# A minibinder against region 4 of sigma-70

The target is region 4 of sigma-70.

Target sequence: MEDFKTRDFVKDFTEDERLFYLHEAGFNSREECLFKLRVYEEKTLWEAAELMGYSSRTIDRINRKMKRKIINAAPMYYRGISLQWR

Starting binder: GFRRIEEALRAIDRLMRIGNFAPLIMFILQKILRRLRRSPEPSRETLESARDDARAALAEVRAEPDRSPELDELEEVLEALIAELERRIAA

Every structure and binding outcome described here is predicted by computation, and none has been measured.

## Helix 2 and the residues beside it

Round 1 introduces M16L and L24M, and the variant underperforms in silico against the starting design, which remains the current lead. On the binder's helix 1, L16 rests against the target's Y78 as methionine did. On helix 2, M24 keeps leucine's contact with the target's I71 and also reaches F4. The binder's M26, however, loses its hold on Y78, which may cost more than the added contact returns.

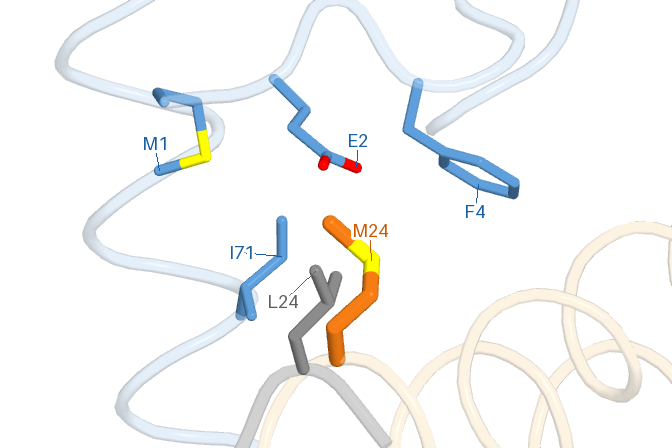
The binder's L24M near target residues F4 and I71, with the old side chain in gray, the new one in orange and the target's residues in blue. In every panel, a dashed line is a polar contact in that particular model; the description keeps to bonds found in a majority of the models.

Round 2 pairs K31V with A56M and is disfavored by the calculation. The binder's K31 lies against the target's F4, forms a salt bridge with D8 and hydrogen-bonds to the D8 backbone. Short, uncharged valine keeps none of this, and the binder's R35 also loses its bridge to D8. M56 on helix 3 reaches the target's R7, apparently too little compensation.

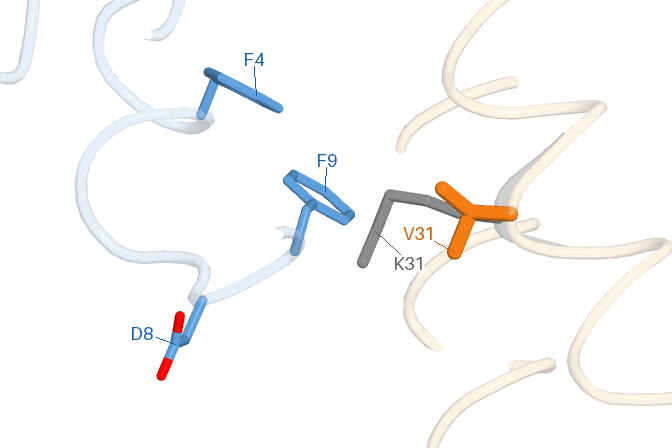
K31V beside target residues F4, D8 and F9.

With D13N and P23Y, round 3 underperforms by a wide margin. In the current lead, the binder's D13 hydrogen-bonds to the target's Y78, while P23 sits against I71 and P75. A bulky tyrosine may not fit where proline does, but the variant cannot be placed reliably on the target, so the cause stays uncertain.

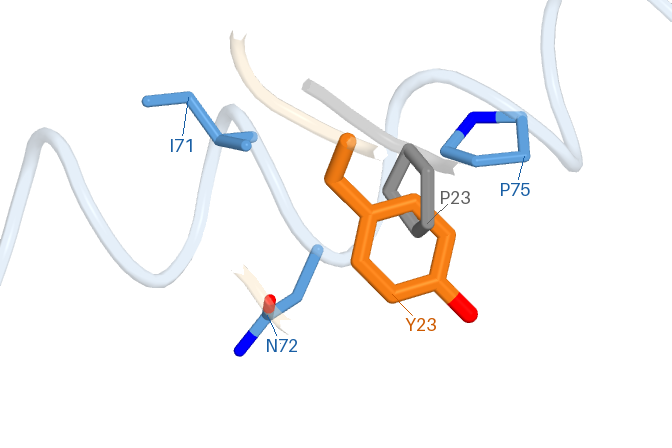
P23Y with target residues I71, N72 and P75.

Round 4, R38Q with D53M, is predicted to bind more weakly. Neutral glutamine gives up arginine's salt bridge to the target's D12 and only grazes that residue. M53 removes a negative charge near the target's D8 but finds no lasting partner. Although the binder's K31 gains backbone hydrogen bonds, its R34 no longer packs against F13 and E17, suggesting a poor trade along this acidic stretch.

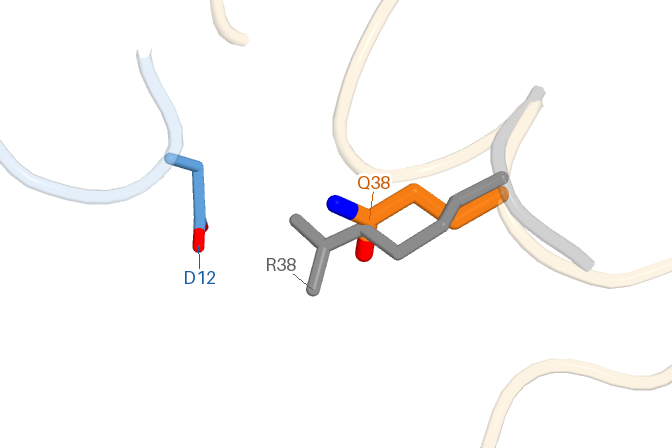
R38Q next to the target's D12.

## The surface around the target's Y78

Round 5 makes D13V and M16V, and the calculation disfavors the pair. V16 still touches the target's Y78, but V13 has no polar side chain, and aspartate's hydrogen bonds to that tyrosine disappear. The binder shifts: its R17 leaves Y78, and its Q30 swaps the target's A74 backbone for E17 and Y21. Helix 1 seems to need its grip on Y78 to hold its position.

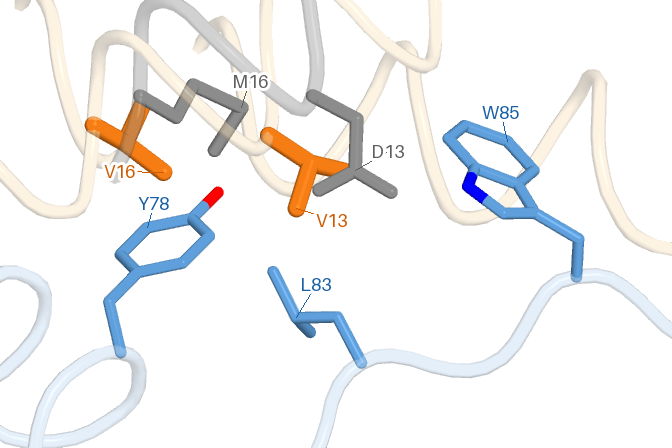
D13V and M16V with target residues Y78, L83 and W85.

The mutations in round 6 are N20D and M26R, and predicted binding is far weaker, with no dependable model of the complex. In the current lead, loop residue N20 only brushes the target's R79, whereas M26 lies on P75 and Y78. Putting a charge on that largely nonpolar patch is a plausible problem, though N20D may contribute.

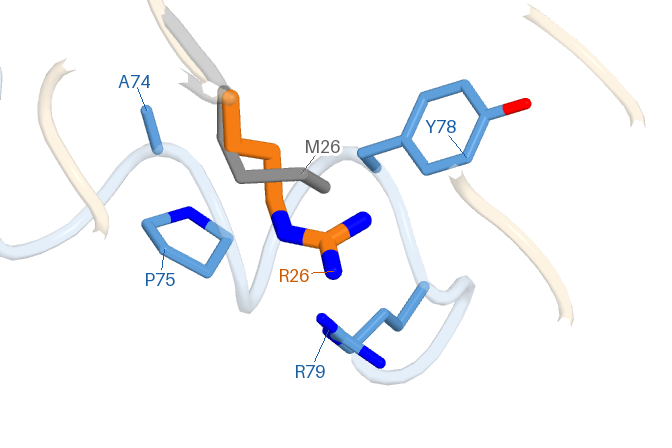
M26R, with the variant laid onto the earlier design's pose, near target residues A74, P75, Y78 and R79.

Round 7 combines R34Y and A56I and underperforms in silico. The binder's R34 forms a salt bridge with the target's E17, hydrogen-bonds to the D12 backbone and lies against F13. Tyrosine instead hydrogen-bonds to T14 and Y77 in a shifted pose, while I56 scarcely reaches K5. The binder's D13 and M16 both let go of Y78, so the new contacts appear to come at the expense of helix 1. The starting design is still the current lead.

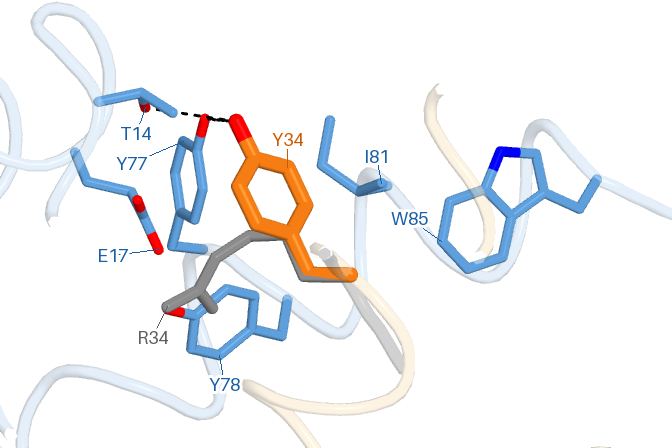
R34Y, with the old binder laid onto the new pose, among target residues T14, E17, Y77 and Y78.

## The middle of helix 2

Round 8 brings Q30L and K31R, which together outperform the current lead by a wide margin in silico and are carried forward. Leucine gives up glutamine's hydrogen bond to the target's A74 backbone but packs against A74, Y77 and Y78, a surface suited to a hydrocarbon side chain. R31 keeps lysine's contacts and adds a hydrogen bond to the target's F9 backbone, as its broad guanidinium group can serve several acceptors at once. Either change, or both, could account for the gain.

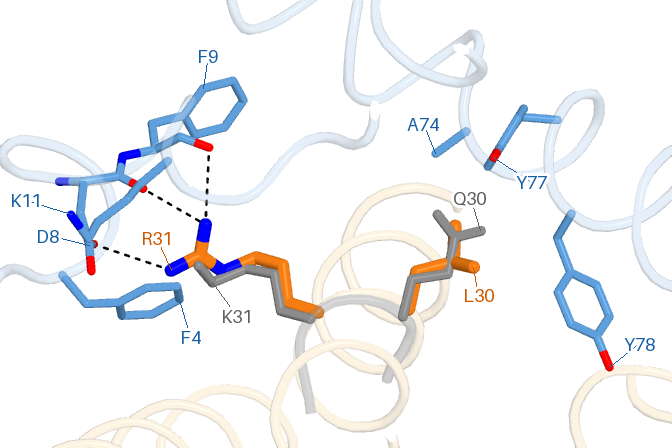
Q30L and K31R with target residues D8, F9, A74, Y77 and Y78.

Round 9 tries D13E with the reversion R31K and is predicted to bind more weakly. The longer E13 retains only the backbone hydrogen bond with the target's Y78. K31 touches F4 but loses arginine's polar links to D8 and F9, and the binder's R35 parts from D8 as well. This fits a preference for arginine at position 31, although D13E prevents a clean test.

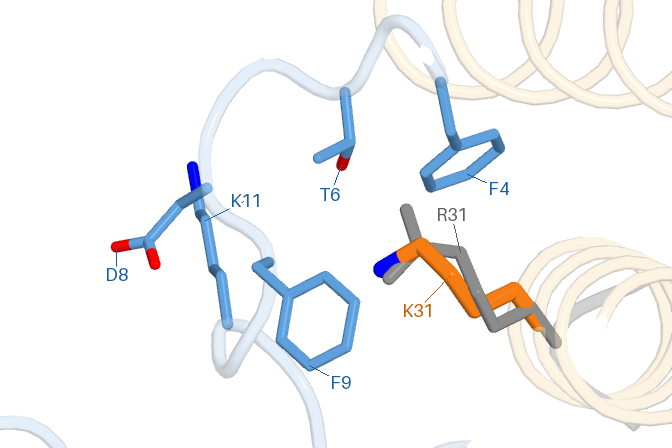
R31K near target residues F4, D8 and F9.

In round 10, L30I and A56D are favored by the calculation, and this variant becomes the current lead. Isoleucine covers the same target residues as leucine: A74, Y77 and Y78. D56 makes no steady contact, and both it and the binder's R31 are now off the target's F4. Isoleucine's branching may fit more snugly, but the contacts do not explain the improvement.

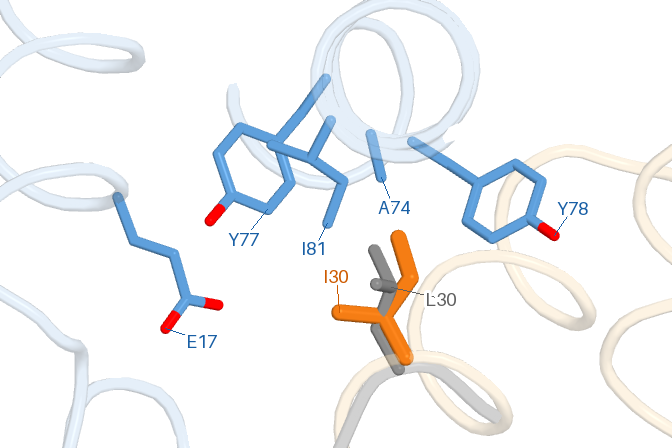
L30I against target residues A74, Y77 and Y78.

Round 11 tests M26Q with E45V, and the calculation strongly disfavors it. Q26 still meets the target's P75 but loses Y78, as does the binder's R17. Position 45 on helix 3 hardly touches the target before or after. Taken with M26R, the result suggests that position 26 needs a nonpolar side chain, though neither mutation is tested alone.

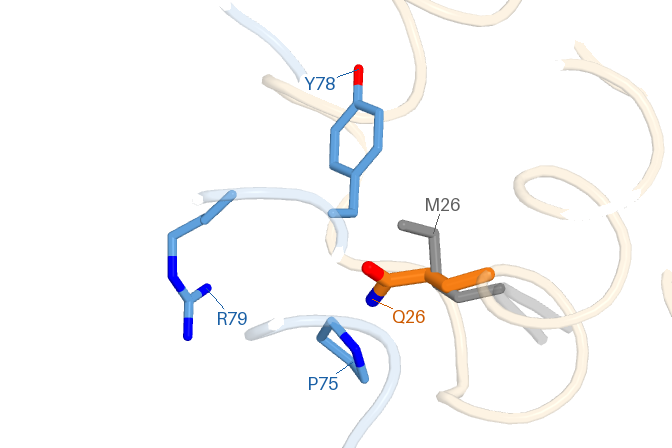
M26Q with target residues P75, Y78 and R79.

## Toward the target's D12 and E17

Round 12, R34L plus D53F, greatly underperforms and yields no trustworthy binding arrangement. Leucine cannot supply R34's salt bridge to the target's E17 or its side-chain hydrogen bonding, a likely source of the loss. D53 has no steady target contact in the current lead, but a large aromatic replacement could also disturb the binder.

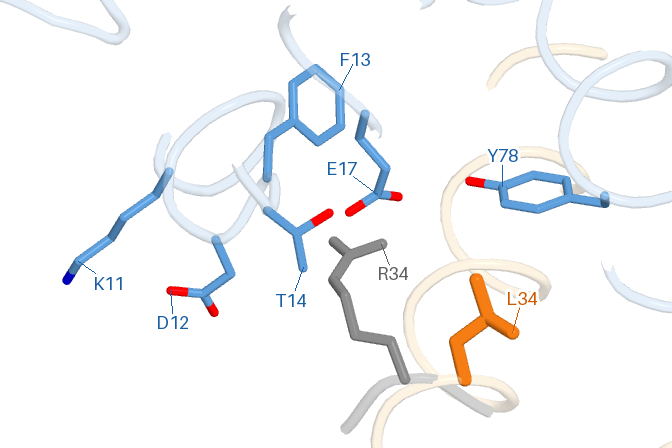
R34L near target residues D12, F13 and E17.

For round 13 the mutations are I30M and R38Y, and the variant is predicted to bind much more weakly. M30 touches the target's A74, Y77 and Y78 just as isoleucine does, and Y38 loses only a glancing contact with D12. These small differences leave so large a drop unexplained. Methionine's flexibility or the loss of positive charge near D12 might matter.

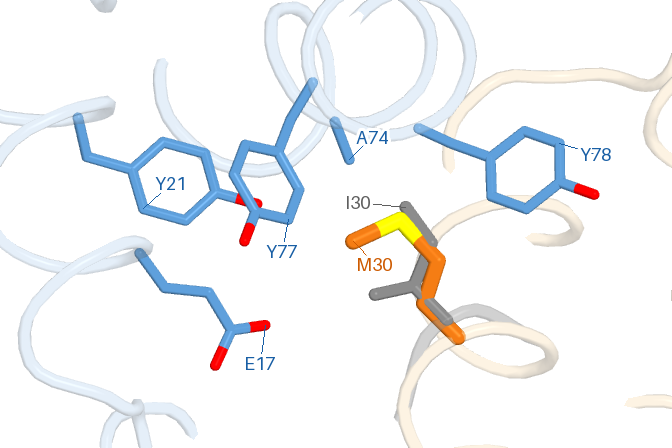
I30M beside target residues A74, Y77 and Y78.

Round 14 introduces R34E and D56E, a combination the calculation disfavors. E34 finds a hydrogen bond to the target's Y77 but puts a negative charge beside E17, where arginine formed a salt bridge. E56 reaches the target's F4, and the binder's R31 adds contacts with D12 and F13. These may soften the repulsion without cancelling it.

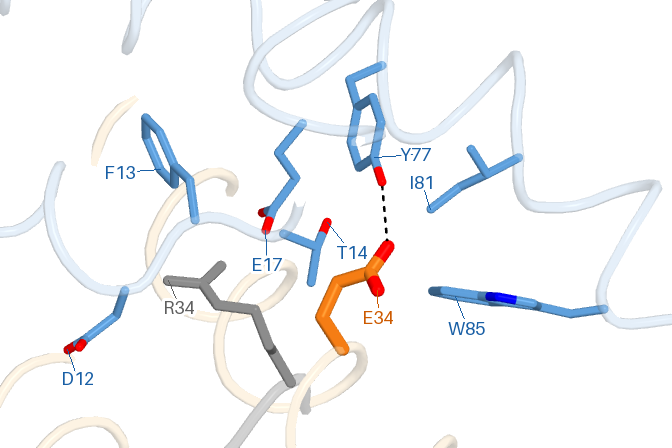
R34E among target residues D12, F13, E17 and Y77.

R31E and R34Q, in round 15, underperform badly in silico. E31 loses the hydrogen bonds to the target's D8 and F9 backbone, since a carboxylate cannot donate them. Q34 keeps F13 and bonds to the F9 backbone but loses E17. The pose moves, and the binder's F27 slips off I70. Removing both positive charges probably leaves helix 2 poorly matched to this acidic region.

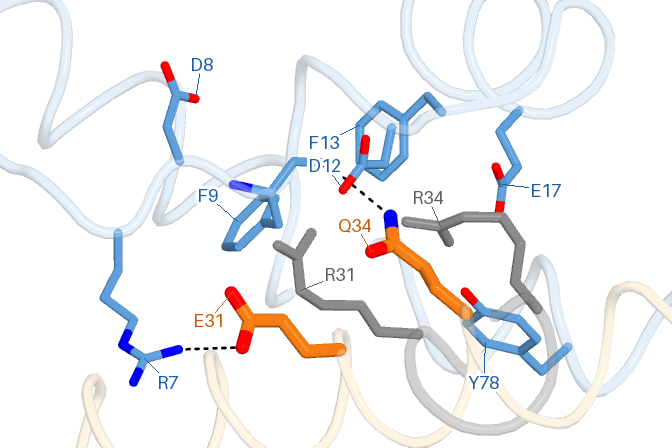
R31E and R34Q with target residues D8, F9, D12, F13 and E17.

Round 16 joins P23L to R34Y, and predicted binding falls sharply, leaving no credible pose. The pair replaces both the proline that sits against the target's I71 and P75 and the arginine that pairs with E17. Each position has already featured in a disfavored variant, so the loss cannot be assigned to just one.

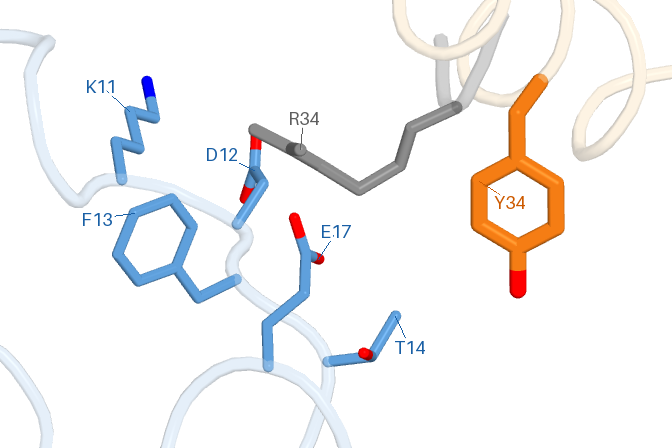
R34Y, with the variant laid onto the earlier design's pose, near target residues D12, F13 and E17.

## The interface as a whole

The best design overall comes from round 10 and carries Q30I, K31R and A56D. Its interface is modelled with confidence, and it is predicted to bind far more tightly than the starting design.

Final binder: GFRRIEEALRAIDRLMRIGNFAPLIMFILIRILRRLRRSPEPSRETLESARDDARDALAEVRAEPDRSPELDELEEVLEALIAELERRIAA

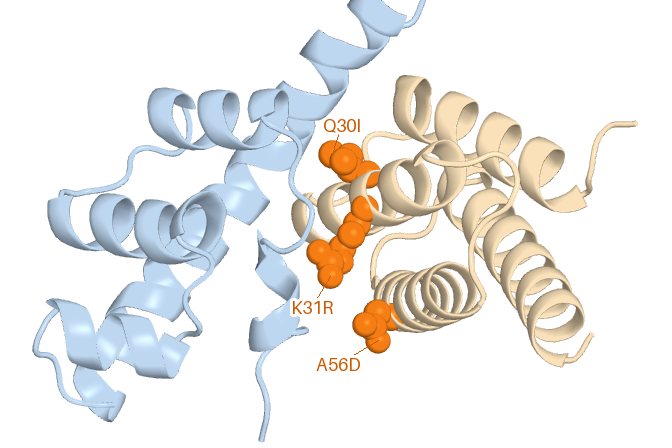
The whole final complex, with the target in pale blue, the binder in pale orange and the side chains that differ from the start as orange spheres.

The predictions favor a nonpolar face on helix 2, with the binder's P23 and L24 against the target's I71, M26 on P75 and Y78, F27 among F9, F13, I70 and A74, and L33 on W85. At binder position 30, the favored designs put isoleucine or leucine against A74, Y77 and Y78. Helix 1 adds to the hold on Y78 through hydrogen bonds from D13 and packing by M16 and R17.

Beside that face, the calculations favor arginines: the binder's R31 bonds to the target's D8 and F9 backbone, R34 pairs with E17, and R35 pairs with D12. Every variant that replaces R34 is disfavored.

Because the mutations come in pairs, preferences at single positions remain inferences. With that caution, the predictions argue against polar residues at binder position 26, larger ones at 23, neutral or acidic ones at 31, 34 and 38, and changes that gain contacts elsewhere while loosening the hold on the target's Y78.